User: What surface does this antibody Fv cover? The target is the J domain of DnaJ-like protein 1 from Saccharomyces cerevisiae.

Target: DTEYYDLLGVSTTASSIEIKKAYRKKSIQEHPDKNPNDPTATERFQAISEAYQVLGDDDLRAKYDKYGRK

Starting binder: VH: EVQLQQSGPELEKPGASVKISCKASGYNFSLSDINWVKQSNGKSLEWIGNIDDDGEYISYNQKFKGRATLTVDKSSSTAYMQLKSLTSEDSAVYYCARSLGPFSPFDYWGQGTTLTVSS VL: DIQMTQSPASLSASVGETVTITCRASKNIFNNVAWYQQKQGKSPQLLVYNAKNLKEGVPSRFSGSGSGTQFSLKINSLQPEDFGSYYCQHSFYFVSTFGGGTKLEIK

The predicted pose of the binder on its target:
Amino acid sequence: DTEYYDLLGVSTTASSIEIKKAYRKKSIQEHPDKNPNDPTATERFQAISEAYQVLGDDDLRAKYDKYGRK
Amino acid sequence: EVQLQQSGPELEKPGASVKISCKASGYNFSLSDINWVKQSNGKSLEWIGNIDDDGEYISYNQKFKGRATLTVDKSSSTAYMQLKSLTSEDSAVYYCARSLGPFSPFDYWGQGTTLTVSS
Amino acid sequence: DIQMTQSPASLSASVGETVTITCRASKNIFNNVAWYQQKQGKSPQLLVYNAKNLKEGVPSRFSGSGSGTQFSLKINSLQPEDFGSYYCQHSFYFVSTFGGGTKLEIK
């Protein structure tokens, strides 16, 4: 399962630092305040945030890599 | 185990400055931001600002802009908040708190630093 | 500016009761709400994030709900260790704002 990595636009082998930088960039770009006329902006922003909740935590990332999304 | 250890209590006079430290341990400092929060009268919580691990991204509550300065020393995993031009209304407990990025909750908090400003 | 209006400001309850604390945002913050517990003399501790997700180690008697502008924290079957202050928070619009707090006291 690579969905969270795809949402952040990073490799499944990305370092934790690369993941943090990707999240900061993606979350700012996709924020609803930056995309006021896009009806899908909120859903995309929330998906990016969910991906980072998992991939930005070493323990949760390890579980995700092993078991996928639960 | 994630820990944020803050510097001790401060007693200052109006017009002075104070610098409070927050040393992080038990995790990779590069993976998170440090936020600063003021608690007045043991009750009200106000966010002061956020700084990332190397100081490249800093944001401030408008109320504290120009008076608060956030810095980090990445090599020591320590964040700092300097507050200048102190008044008695700055008397409060100040916390540092970790977040894993922008728009994220504050998952670990320091023990707090009491600042007393009196003439 | 986004305000977080939290109610009630204080609440008395007995061990074993169920209580609900509410938080209203002045603007849509979607699910970007966290709830914190602060025991007297201690720092705040995260209980709930993204409106409904419990932080690891938080007892299941705590639950969060809501979206948009209306949010609640529910504590089922209060235990002695649950008395203290509770705060809601958002970090959605590049700033963070806390609610005014709810002091939960033993009846």

Advisor: It covers a mostly helical face, with the basic K20 and R24 at one end and H31, P32, D33 and F45 toward the other. Numbering is sequential within the target, heavy chain (HC) and light chain (LC). Every structure and outcome here is computed, not measured.

User: HC D53, in CDR-H2, forms a salt bridge with target K20. Could D53T boost binding?

Advisor: Yes, a gain is predicted. Threonine only grazes K20, but HC D52 now pairs with target K20 and R24, perhaps making the lost charge unnecessary. This candidate becomes the parent, the design that further replacements build on.

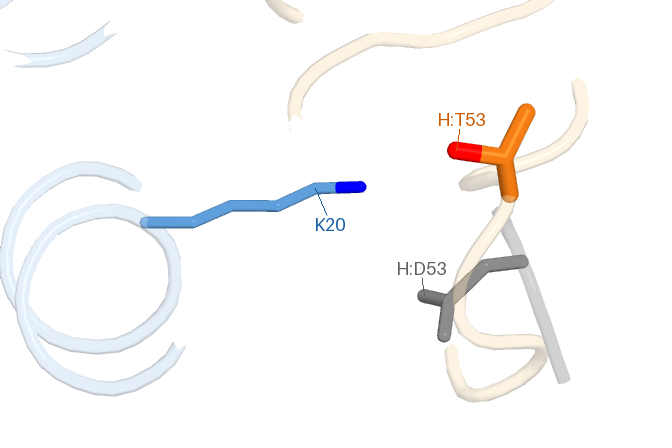
HC D53T beside target K20, with the old side chain gray, the new one orange and target residues blue. Dashes in these pictures mark polar contacts in a single prediction; only those that persist from model to model count as bonds in the text.

User: In CDR-H1, HC L31 touches target S16, I17 and Y52, and HC S32 makes a backbone hydrogen bond with target K20. What is the net effect of L31A with S32H?

Advisor: A predicted gain, so both stay. Alanine gives up those contacts, while histidine keeps the bond. HC D33 and D54 gain salt bridges to target K20 and K21 respectively, so the loop may seat better.

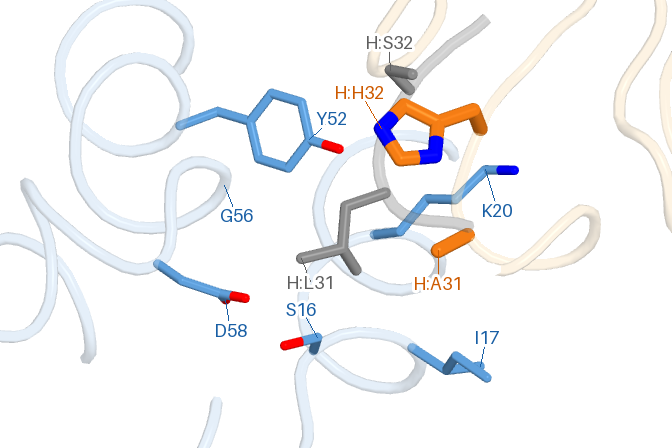
HC L31A and S32H with target S16, I17, K20 and Y52.

User: HC F103, in CDR-H3, lies against target S27, H31 and F45. LC N31 hydrogen-bonds to target Q46, and LC Y93 skims the target's H31 loop. What is your estimate for HC F103M with LC N31S and Y93Q?

Advisor: Binding weakens greatly, by this estimate. Methionine reaches target Y23 and F45 but leaves S27 and H31, serine loses the bond, and glutamine hardly touches. The missing phenyl ring may matter, though the effects cannot be separated.

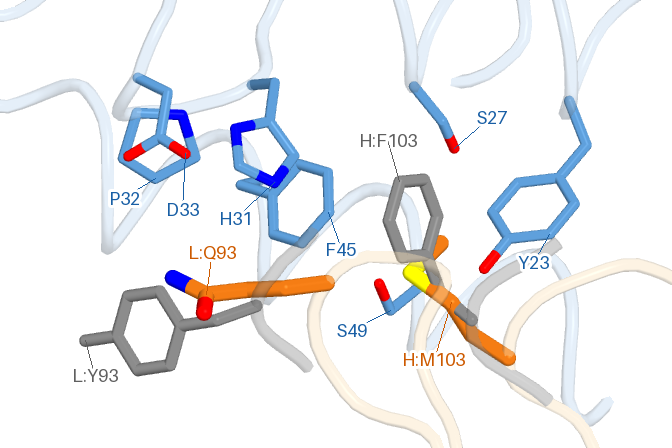
HC F103M and LC Y93Q near target Y23, S27, H31 and F45.

User: HC D33 pairs with target K20 and R24. How would HC D33T change the interaction, alongside HC F103D and LC Y93D at the positions just described?

Advisor: It is predicted to weaken sharply, and no reliable pose emerges. Removing a salt-bridging acid and putting charge against a partly hydrophobic patch are both plausible causes.

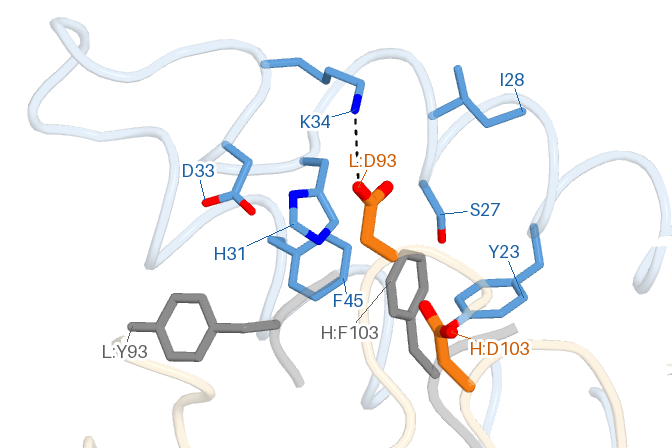
HC F103D and LC Y93D with target S27, H31, D33 and F45.

User: HC T53 has no lasting contact. LC F92, in CDR-L3, rests on target T42, F45 and Q46 and makes a backbone hydrogen bond with H31. Could HC T53Y with LC F92N help?

Advisor: No, a large loss is predicted. The pose shifts, with tyrosine on target K20 and asparagine on target D33, and two CDR-H1 bonds to K20 disappear. Either the added bulk or the lost ring could be responsible.

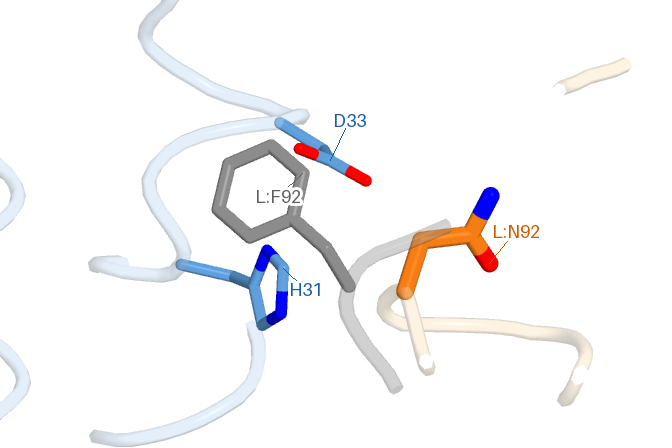
LC F92N near target H31 and D33, with the old binder laid onto the new pose.

User: HC S30 has a backbone hydrogen bond with target K20, HC S104 brushes target Y52, and LC F30 contacts target T42, E43 and Q46. What is the net effect of HC S30L and S104T with LC F30L?

Advisor: A computed gain, and all three carry forward. HC L30 keeps its bond and adds target I17, HC T104 meets target Y23, and LC L30 retains target T42 and Q46. Extra nonpolar packing may outweigh two lost LC hydrogen bonds to Q46.

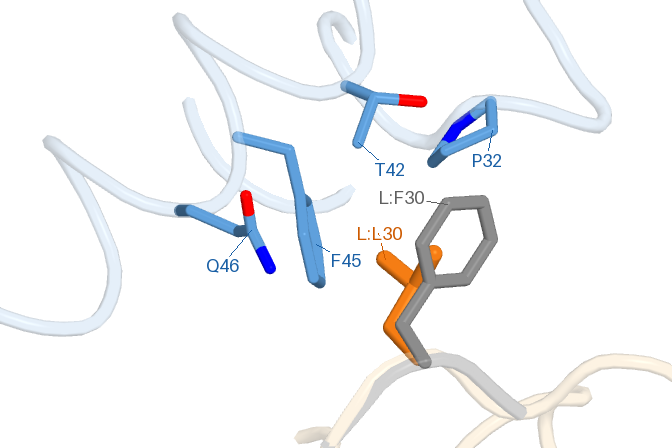
LC F30L with target T42, F45 and Q46, the old binder laid onto the new pose.

User: LC Y93 now leans on target H31 and D33. Does Y93S strengthen, weaken or preserve binding?

Advisor: It strengthens it, by this estimate, and joins the parent. Serine makes no stable contact, so the ring seems dispensable, but the contacts do not explain the gain.

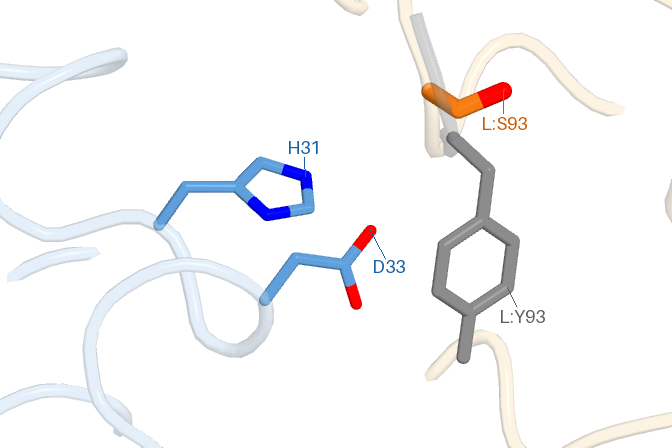
LC Y93S beside target H31 and D33.

User: HC R98 has no steady contact, HC L100 touches target Y52 and G56, and HC F103 spans target S27, I28, H31 and F45. How would R98I, L100Y and F103L change things?

Advisor: Predicted binding falls steeply. Isoleucine makes no contact, tyrosine keeps only a backbone bond with Y52, and leucine reaches only F45. Thinner CDR-H3 packing is a likely cause, though losing arginine could also disturb the loop.

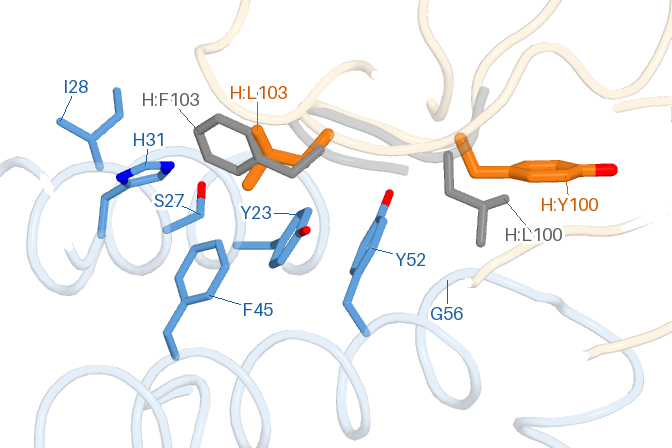
HC F103L and L100Y with target S27, I28, H31, F45, Y52 and G56.

User: Neither LC N32 nor LC V33, in CDR-L1, steadily touches the target. Could N32F with V33L boost binding?

Advisor: No, binding likely stays level, and the parent stands. Phenylalanine reaches target F45 and S49, while L33 stays out of contact. LC L30 loses F45, so one contact may simply displace another.

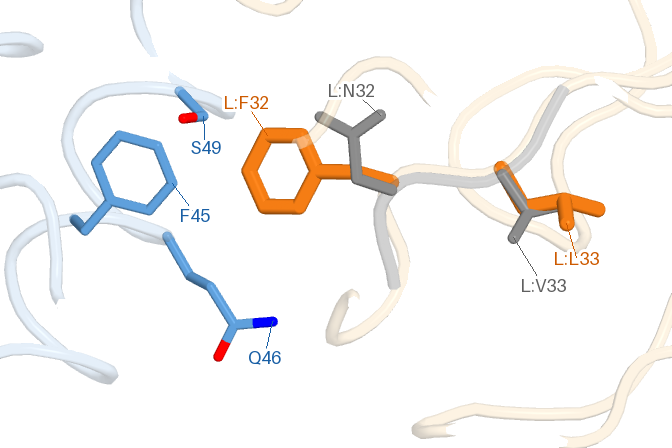
LC N32F and V33L near target F45, Q46 and S49.

User: HC H32 grazes target K20, Y52 and G56, and HC D33 pairs with K20. What is the net effect of H32F with D33L?

Advisor: A predicted loss. Both new side chains merely brush K20, and HC D54 switches to it from target K21. Trading an acid for a hydrophobic group probably suits this basic patch poorly.

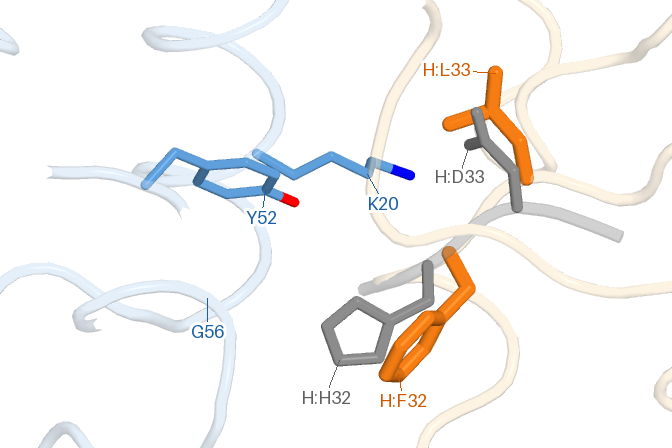
HC H32F and D33L with target K20, Y52 and G56.

User: HC G55 and LC S91 lack steady contacts, while LC F92 sits on target H31 and P32. What do you expect from HC G55E with LC S91V and F92Y?

Advisor: Binding is about preserved, by this estimate, so none is kept here. Glutamate pairs with target K21, tyrosine hydrogen-bonds to target D33, and valine makes no contact. Lost packing on target I28 and Q46 may offset the new bonds.

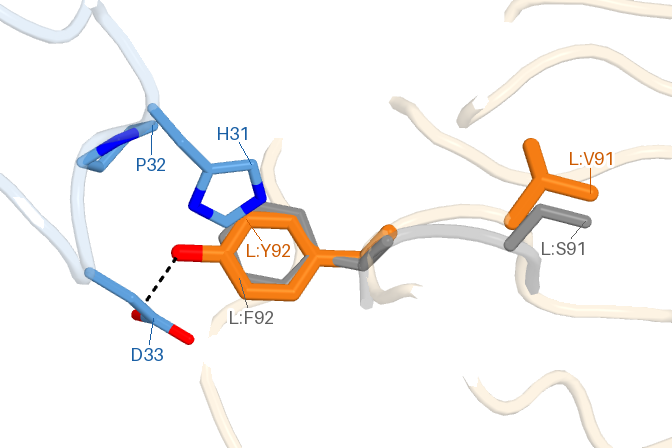
LC F92Y and S91V near target H31, P32 and D33.

User: HC P102 rests on target Y23 and R24, with a backbone hydrogen bond to Y23. How would HC P102I change the interaction, together with HC G55E, LC N32F and LC F92Y?

Advisor: It is predicted to strengthen, and all four enter the parent. Isoleucine keeps the bond and covers target R24 and I28, while the others repeat their earlier contacts. Its branched side chain may suit I28, but it is never tested alone, so the combination could matter.

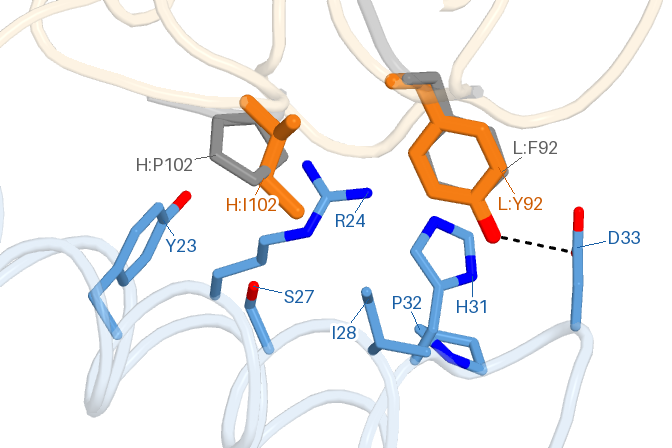
LC F92Y and HC P102I with target Y23, R24, I28, H31 and D33.

User: HC H32 now hydrogen-bonds to the backbone of target G56. Could H32D boost binding?

Advisor: No, it likely stays level, and histidine remains. Aspartate makes a backbone hydrogen bond with target K20 instead, apparently an even trade.

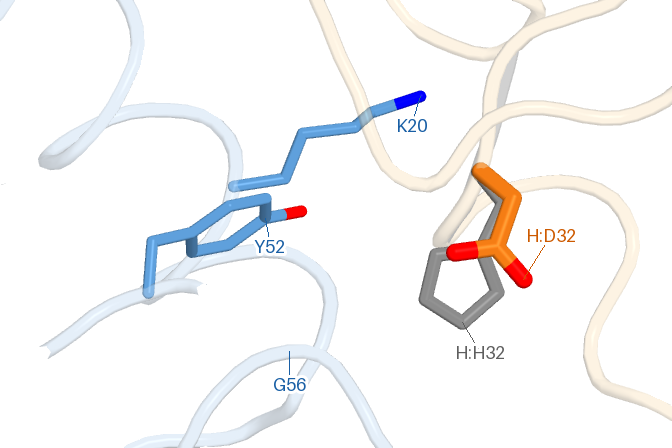
HC H32D with target K20, Y52 and G56.

User: HC D52 pairs with target K20, which HC T53 and D54 only skim. LC Y92 bonds to target H31 and D33. What is the net effect of HC D52L, T53R and D54N with LC Y92N?

Advisor: A large predicted loss. The D52 salt bridge goes, HC N54 makes no contact, and arginine sits near the like charge of target K21. LC N92 keeps only the backbone bond to H31. Charge mismatch and the missing ring may both contribute.

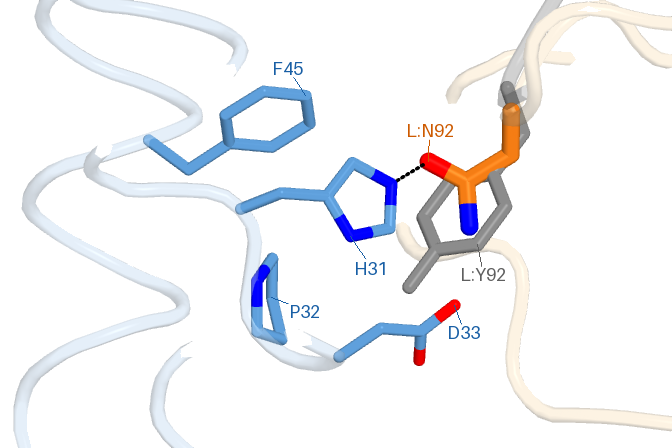
LC Y92N with target H31, P32, D33 and F45.

User: LC N50, in CDR-L2, just reaches target Q53. What is your estimate for N50Q?

Advisor: Binding is expected to hold about steady, so the parent stays. The longer glutamine settles against Q53, evidently adding little.

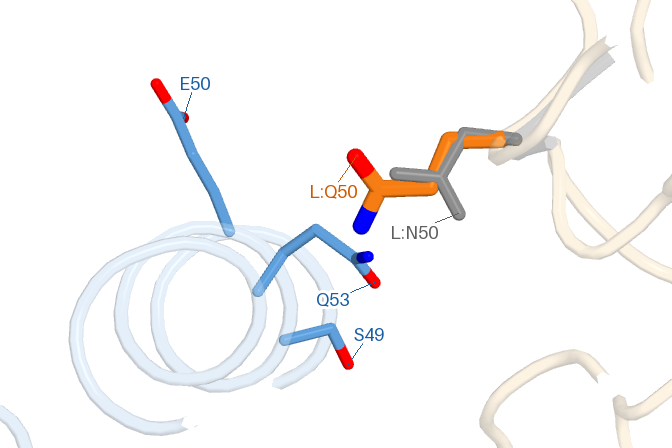
LC N50Q near target S49, E50 and Q53.

User: Which design is best overall, and what does this target want?

Advisor: The best is the candidate that introduces HC P102I, predicted to bind far better than the start, with a confidently modelled interface. It carries HC S30L, L31A, S32H, D53T, G55E, P102I and S104T, plus LC F30L, N32F, F92Y and Y93S.

Final binder: VH: EVQLQQSGPELEKPGASVKISCKASGYNFLAHDINWVKQSNGKSLEWIGNIDTDEEYISYNQKFKGRATLTVDKSSSTAYMQLKSLTSEDSAVYYCARSLGIFTPFDYWGQGTTLTVSS VL: DIQMTQSPASLSASVGETVTITCRASKNILNFVAWYQQKQGKSPQLLVYNAKNLKEGVPSRFSGSGSGTQFSLKINSLQPEDFGSYYCQHSYSFVSTFGGGTKLEIK

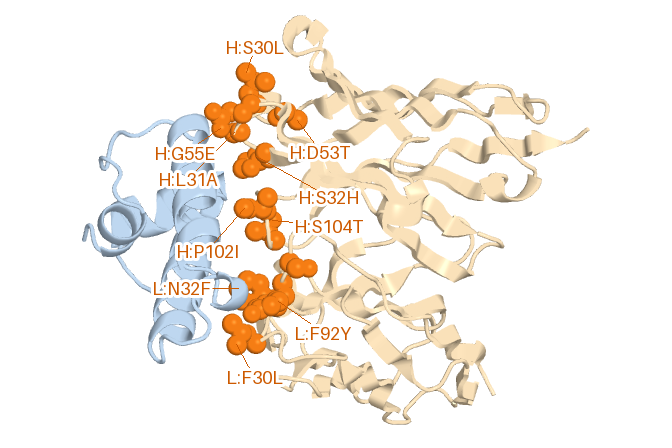
The final complex, with the target pale blue, the binder pale orange and side chains that differ from the start as orange spheres.

The predictions favor acids facing the basic helix: HC D33 and D52 at target K20, and HC E55 at target K21. Not every acid is needed, since threonine does better at HC 53.

They also favor nonpolar packing, with HC L30 on target I17, HC L100 on Y52, HC I102 on R24 and I28, and LC L30 and F32 around F45. Aromatic rings appear to suit HC 103, against target S27, H31 and F45, and LC 92, against target H31. A small serine suits LC 93.

They argue against removing the acids at HC 33 or 52, placing positive charge near target K21, and giving up the rings at HC 103 or LC 92. Each of those warnings rests on candidates with several replacements, so the individual costs remain uncertain.